Q: The target is 50S ribosomal protein L17 from Gammaproteobacteria: MRHRSGKKHYNRTSSHRKAMFMNLSQALIENHTIKTTLTKAKGLRTYVEPLITLCKQDNDARRKLVFSRIRCKKTSKKLFEVVAPALKDRPGGYLRVIKRGFRPGDKAPAAQIEFVKENVSDSEELESLTEETA

The starting minibinder is: GLEEKKELVREKFAEFVEALKTGDEDKIDEAFNELESVVSGLEADEMGFVAEAFAEAALENPQYADILFDVVMELMELFQ

Folding the sequences together gives this model.
């Protein structure tokens, strides 16, 4: 049997990281694309991908589970009613991470994370028609 | 086939939950390694099997939901 030190696969993620991903998830789902560090984008993908798959079946138990991780009624509703239907035929890989060089200040690797399916923007345009400024 | 893979992921996730209930670190590590091995053999379009197994486990065992979410995030790293 292989010896492994640091057997902490099931250790709890810190509350600060969970709050960060919760907030990033809300921004991603609201805006369809966001810019962040590469590390945060990859982590956000692991946070959101299972939630989108869960939203493909809509029942109370799944709504509660998704809400427990997003903690925003508007965002959870959009996941179930807009995002998951738009991605219904895709079995996984809903998000892509695009490397965007390095941030000027701290030189951290930058990335853009966004949905692979483009038509979510049409639904957002309907919701934001009165807020559009040219 | 796909249904066999889906059931195997579900089975290994359920076995991991049973190991958690024992509190035995060696059993938990062994169950996680078996689950990780199964998930590492999946294609990118099969990551939904992992999310569905997580959902079933978390809904049936809400006392472990936080641990199970940490586990599913770690397993999702395998698709990157």
């Amino acid at each position: 049997m292989r010896h492994r030190s640091g057997k902490k696969h099931y250790n709890r993620t810190s509350s600060h990281r969970k709050a960060m991903f919760m907030n990033l998830s809300q921004a991603l789902i609201e805006n369809h694309t966001i810019k962040t560090t590469l590390t945060k984008a990859k982590g956000l993908r692991t946070y959101v991908e299972p939630l989108i798959t869960l939203c493909k079946q809509d029942n109370d138990a799944r709504r509660k589970l998704v809400f427990s991780r997003i903690r925003c009624k508007k965002t959870s509703k959009k996941l179930f009613e807009v995002v998951a239907p738009a991605l219904k035929d895709r079995p996984g890989g809903y998000l892509r991470v695009i490397k965007r060089g390095f941030r000027p200040g701290d030189k951290a690797p930058a990335a853009q994370i966004e949905f692979v399916k483009e038509n979510v923007s049409d639904s957002e345009e309907l919701e934001s028609l009165t807020e559009e400024t040219a | 086939g796909l249904e066999e893979k889906k059931e195997l992921v579900r089975e290994k996730f359920a076995e991991f939950v049973e190991a958690l209930k024992t509190g035995d670190e060696d059993k938990i590590d062994e169950a996680f390694n078996e689950l990780e091995s199964v998930v590492s053999g999946l294609e990118a379009d099969e990551m939904g099997f992992v999310a569905e197994a997580f959902a079933e486990a978390a809904l049936e065992n809400p006392q472990y939901a936080d641990i199970l979410f940490d586990v599913v995030m770690e397993l999702m790293e395998l698709f990157q």

A: Every structure and binding outcome here is a prediction, untested by experiment.

Q: What does D29→W + E52→H + D70→N do to the binder?

A: It is predicted to bind more weakly. W29 reaches the target's G6 and K7, while H52 and N70 settle against its T53 and T13. The old residues made only glancing contacts, so these additions don't explain the loss.

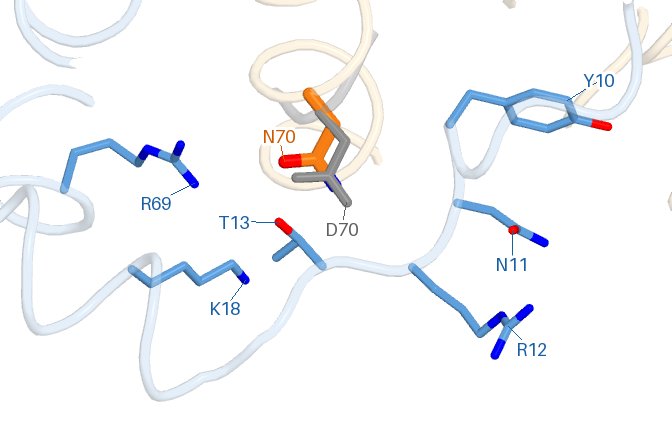
D70→N near target T13 and K18, with the old side chain gray, the new one orange and target residues blue. Each close-up shows one of several predicted models, with close polar atoms joined by dashes; the text goes by what most predictions agree on, which may be fewer bonds.

Q: Next, A55→P + I67→L?

A: A large predicted loss. P55 still touches the target's L54, but L67 gives up I67's contact with target Y10. Proline may also distort the binder's third helix.

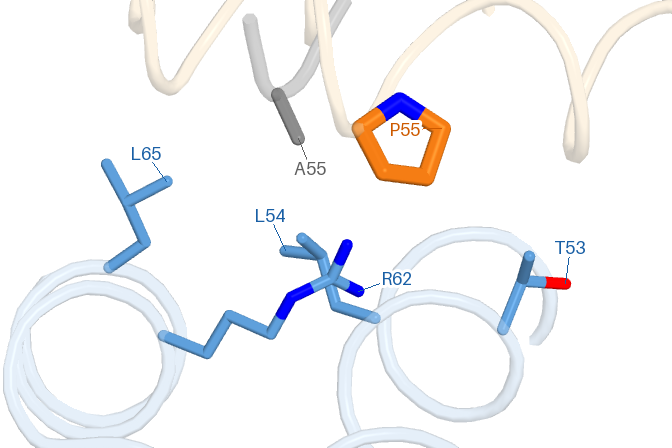
A55→P beside target T53 and L54.

Q: And D29→R + F32→Y + A55→L?

A: Predicted binding falls sharply. The binder can't be placed reliably, so the fate of its F32 and A55 contacts, with target H9 and L54, is unknown.

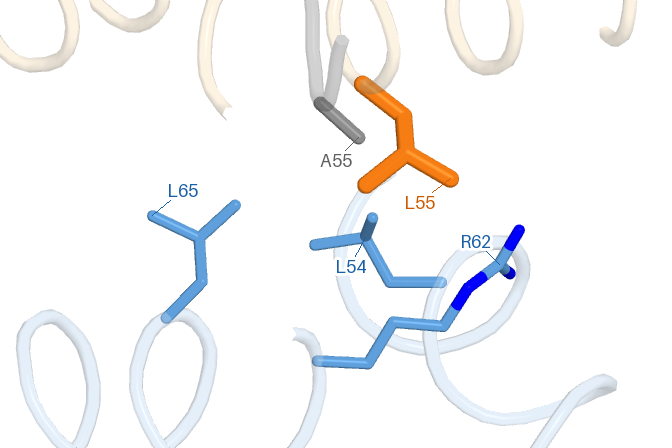
A55→L with target L54, R62 and L65.

Q: What about E52→D + F69→M + F79→Y?

A: These are predicted to diminish binding greatly. Binder positions 52 and 79 contribute little contact either way. M69 retains the target's L51 and R69, but may fill that space less well than a flat ring.

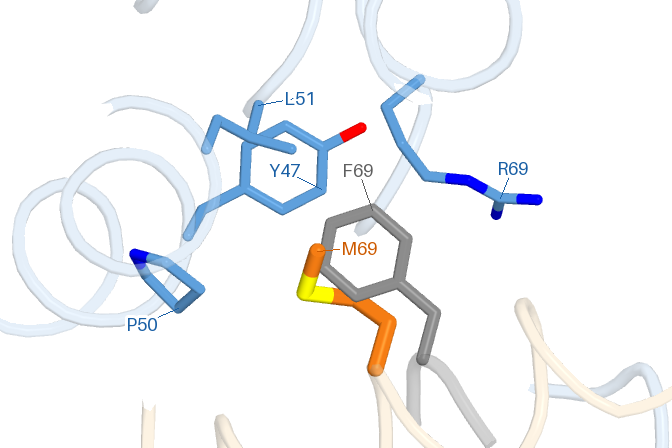
F69→M near target L51 and R69.

Q: How does A55→W + E74→H fare?

A: Much weaker binding is predicted. W55 spreads across the target's P50, L51, L54 and L65, and H74 hydrogen-bonds to its H9. However, binder F54 and I67 lose their contacts, suggesting that tryptophan crowds the interface.

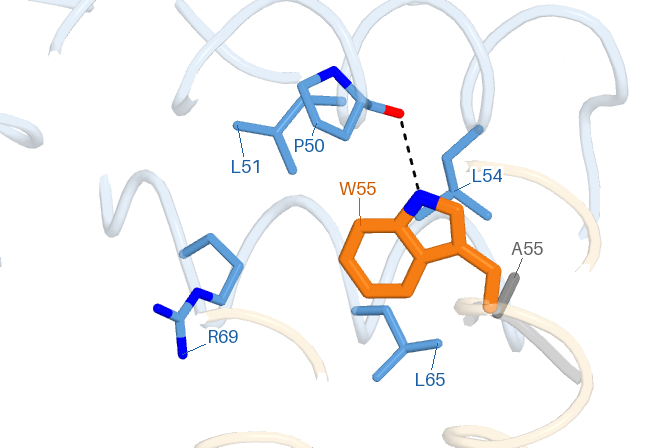
A55→W among target P50, L51, L54 and L65.

Q: What comes of A51→W + A58→P + M76→N?

A: A heavy predicted loss, with no dependable placement. The original residues all touched the target's helices, at P50, T53, L65 and T46. Added bulk, a helix-breaking proline or lost hydrophobic surface could each be responsible.

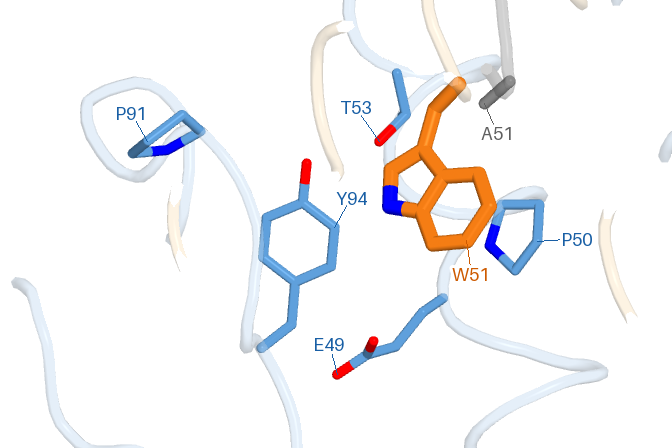
A51→W near target P50 and T53.

Q: And F16→A + M73→I?

A: The binder is predicted to bind more weakly. Trimming F16 removes its contact with target Y10. M73 spanned the target's F21, T46 and Y47, whereas the shorter, branched isoleucine reaches only Y47.

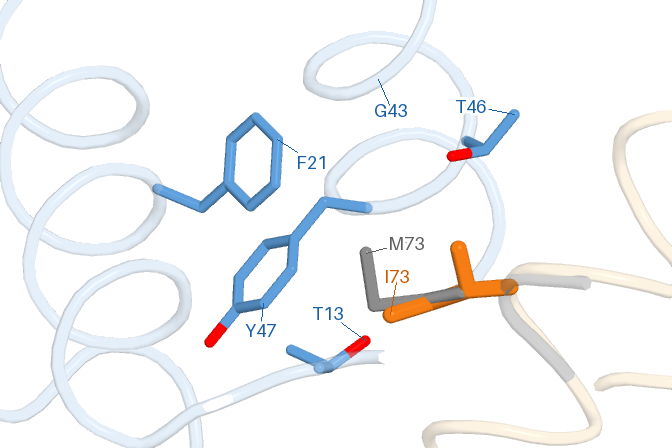
M73→I with target F21, T46 and Y47.

Q: What happens with M47→Y + L59→Y?

A: Predicted binding is about the same, so neither is kept. Binder Y47 adds hydrogen bonds to the target's E49 and G93 backbone, but Y59 loses target L65, and binder F32 and A55 lose their original partners. These shifts may cancel out.

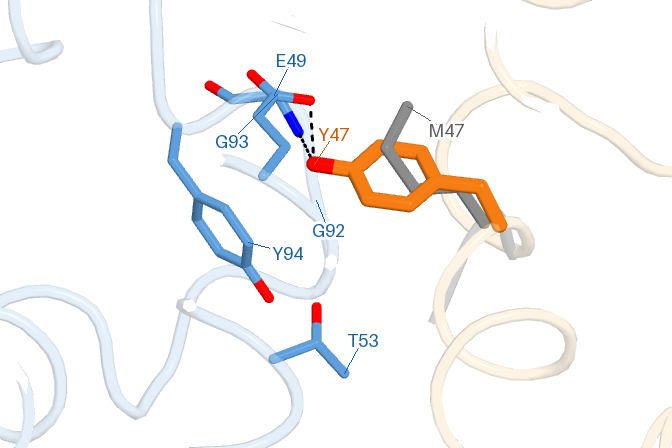
M47→Y beside target E49, G92 and G93.

Q: Next, F16→K + D66→F?

A: The predicted loss is large, and the binder's position is uncertain. The pair removes both the ring against target Y10 and the acid that formed a salt bridge with target R69; either could matter.

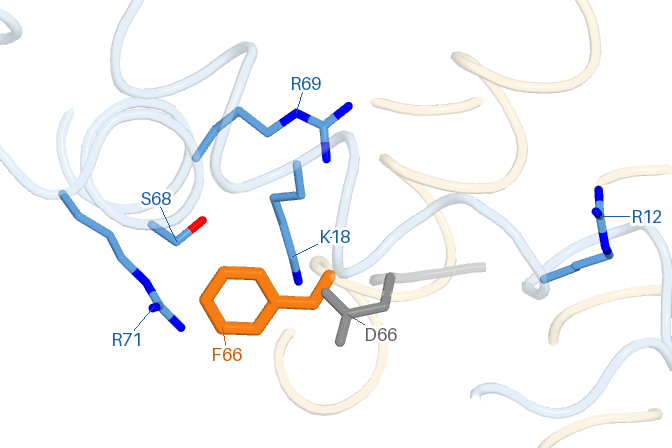
D66→F near target R69.

Q: How about I28→Y + D45→W?

A: This is predicted to diminish binding. Y28 loses the target's Y10, which isoleucine touched, and W45 only grazes its P91 and G92. The binder shifts, losing contacts at F32 and A55.

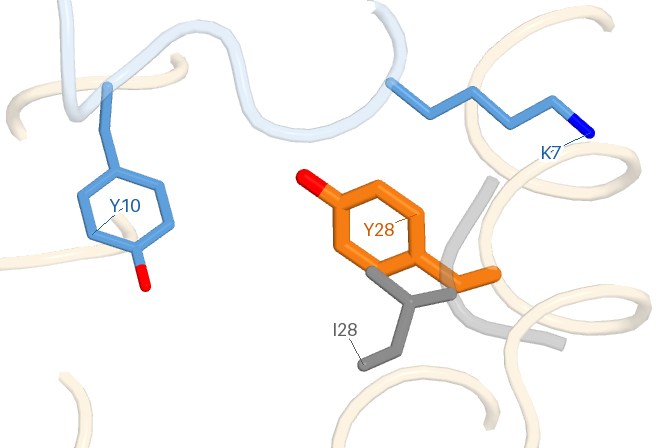
I28→Y with target K7 and Y10.

Q: And F54→P + E74→R?

A: A predicted loss. R74 hydrogen-bonds to the backbone of target H9, but P54 gives up phenylalanine's contact with target L54 and the binder shifts. The missing ring or a strained helix may outweigh the new bond.

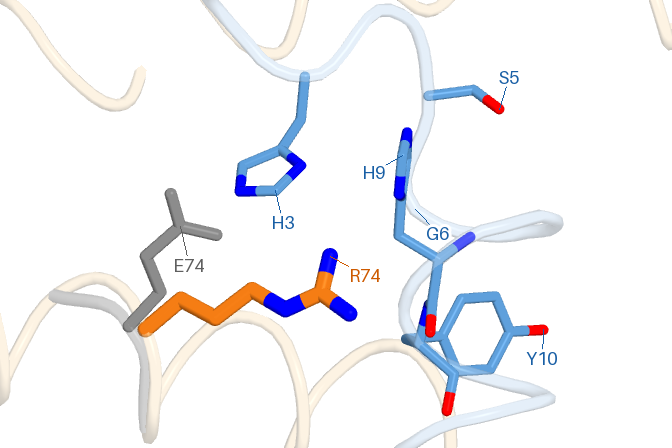
E74→R beside target H9 and Y10.

Q: What does T22→S + A58→F + M73→V do?

A: Binding is predicted to weaken. Binder position 22 stays clear of the target, and F58 touches target L65 as alanine did. V73 retains only target T46, again suggesting that methionine's reach matters.

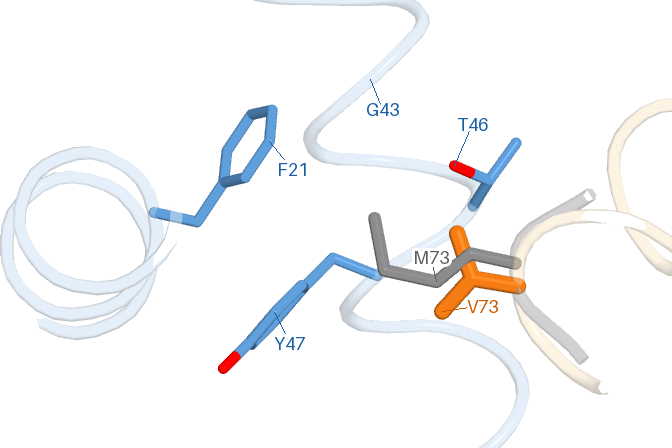
M73→V with target F21, T46 and Y47.

Q: What about D29→T + F32→H + F69→L?

A: The prediction is far weaker binding. T29 remains marginal, and H32 trades target H9 for a hydrogen bond to Y10. L69 picks up the target's Y47 and P50 but leaves L51, so leucine may fit less well than the ring.

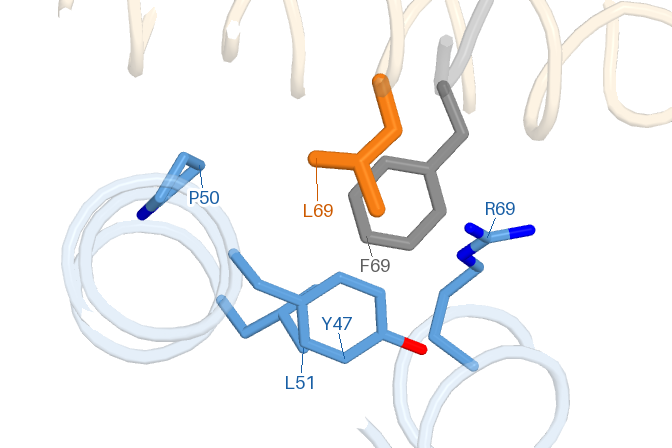
F69→L among target Y47, P50, L51 and R69.

Q: How does I28→M + A51→M + A55→V fare?

A: A predicted gain, and this becomes the running best. M28 keeps target Y10, M51 keeps target P50 and T53, and V55 adds T53 to its contact with target L54. Moderately larger hydrophobic side chains plausibly fill space the alanines left, though no mutation can be credited alone.

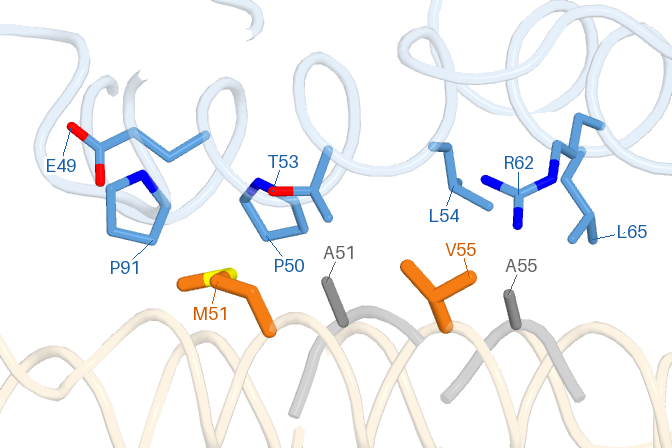
A51→M and A55→V near target P50, T53 and L54.

Q: On that background, E25→A + E36→M + E77→K?

A: Predicted binding hardly moves, and the running best stands. The binder's glutamates at most brushed the target, and their replacements make no lasting contact. Binder Q80 loses target R45 at little apparent cost.

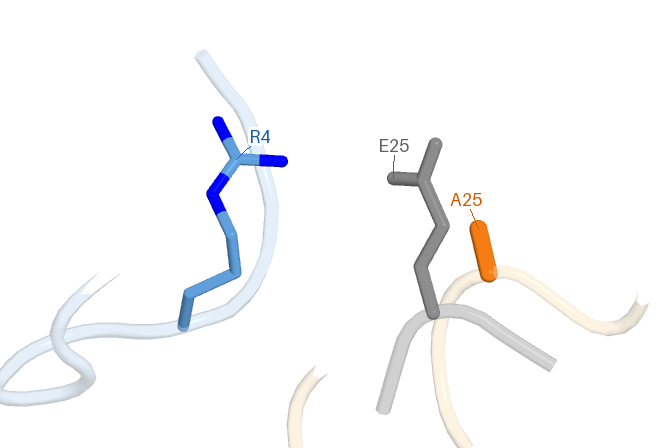
E25→A with target R4.

Q: And E36→K + G48→A + M76→F?

A: These are predicted to diminish binding severely. K36 and A48 lose only faint contacts. M76 lay across the target's T46, E49 and P50, while F76 keeps just T46, perhaps because a rigid ring can't follow that surface.

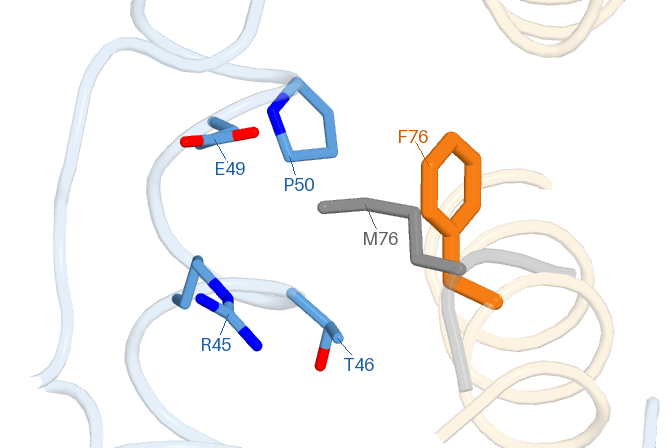
M76→F with target T46, E49 and P50.

Q: What comes of L59→N + I67→V + D70→T?

A: A steep predicted loss. N59 swaps leucine's contacts with target A61, R62 and L65 for a hydrogen bond to the A61 backbone. V67 touches target Y10, but T70 loses the hydrogen bond to target T13. The binder shifts, pulling M51 and F54 off target P50.

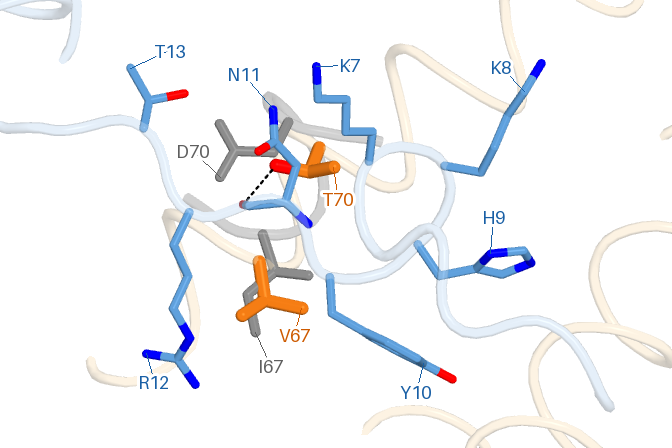
D70→T and I67→V near target Y10 and T13.

Q: Next, I67→Y + F69→N?

A: The binder is predicted to bind much more weakly, with no trustworthy placement. I67 only skimmed target Y10, but F69 lay against the target's L51, L54 and R69. A small polar side chain probably suits those leucines poorly, although Y67 may contribute.

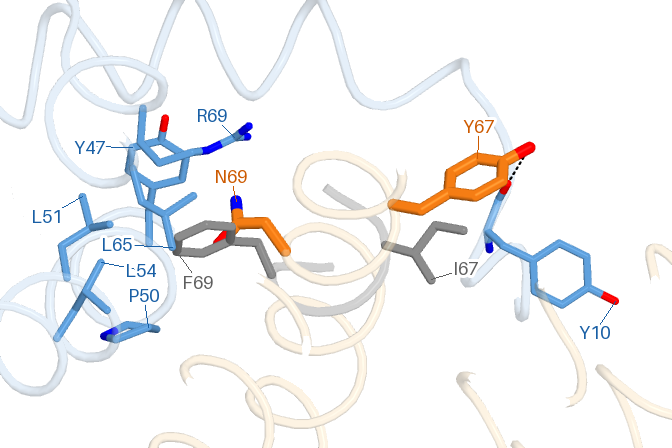
F69→N and I67→Y with target Y10, L51, L54 and R69.

Q: And F54→Y + E74→N?

A: The pair is predicted to boost binding and joins the running best. Y54 preserves the ring's contacts with target P50 and L54, while N74 hydrogen-bonds to the backbone of target H9, a residue glutamate simply rested against. Binder M51 also reaches target E49 and Y94. R74 made a backbone bond too, in a losing step, so that bond alone may not explain the gain.

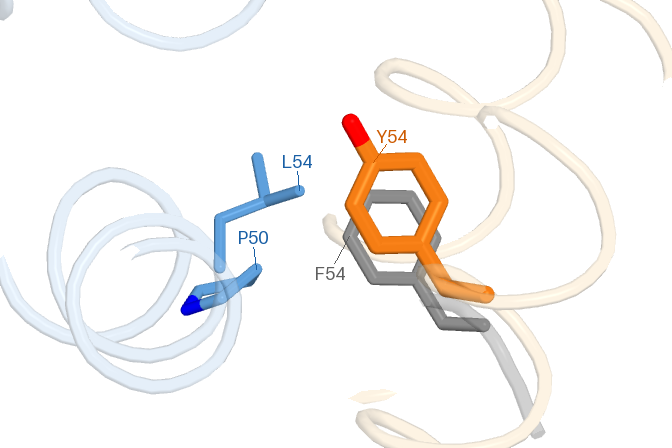
F54→Y beside target P50 and L54.

Q: Which design is best overall?

A: The one carrying I28→M + A51→M + F54→Y + A55→V + E74→N, predicted to bind far more tightly than the start: GLEEKKELVREKFAEFVEALKTGDEDKMDEAFNELESVVSGLEADEMGFVMEAYVEAALENPQYADILFDVVMNLMELFQ

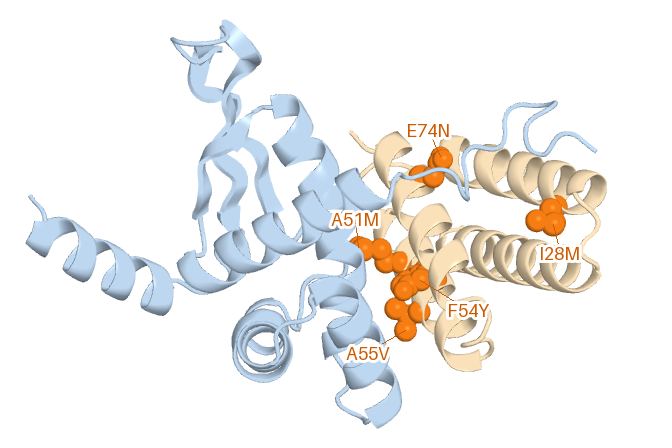
The final complex, target pale blue and binder pale orange, with side chains that differ from the start as orange spheres.

Q: What does this target want from a binder?

A: The predictions favor close hydrophobic coverage of the target's helical surface from T46 to L54, extending to F21 and L65. On the binder, that means flexible methionines at 51, 73 and 76, aromatic rings at 54 and 69, a compact valine at 55 and leucine at 59. The target's H9 and Y10 form another anchor, met by binder F16, M28, F32, I67 and V71, with N74 bonding to the backbone. Binder D66 and D70 complement the target's positive R69 and K18.

Since mutations always came in groups, individual preferences are inferences. The predictions disfavor prolines in the binder's third helix, tryptophan at 51 or 55, short branched residues at 73, and replacing F69 or M76. Extra contacts seem to offer little when they displace existing ones.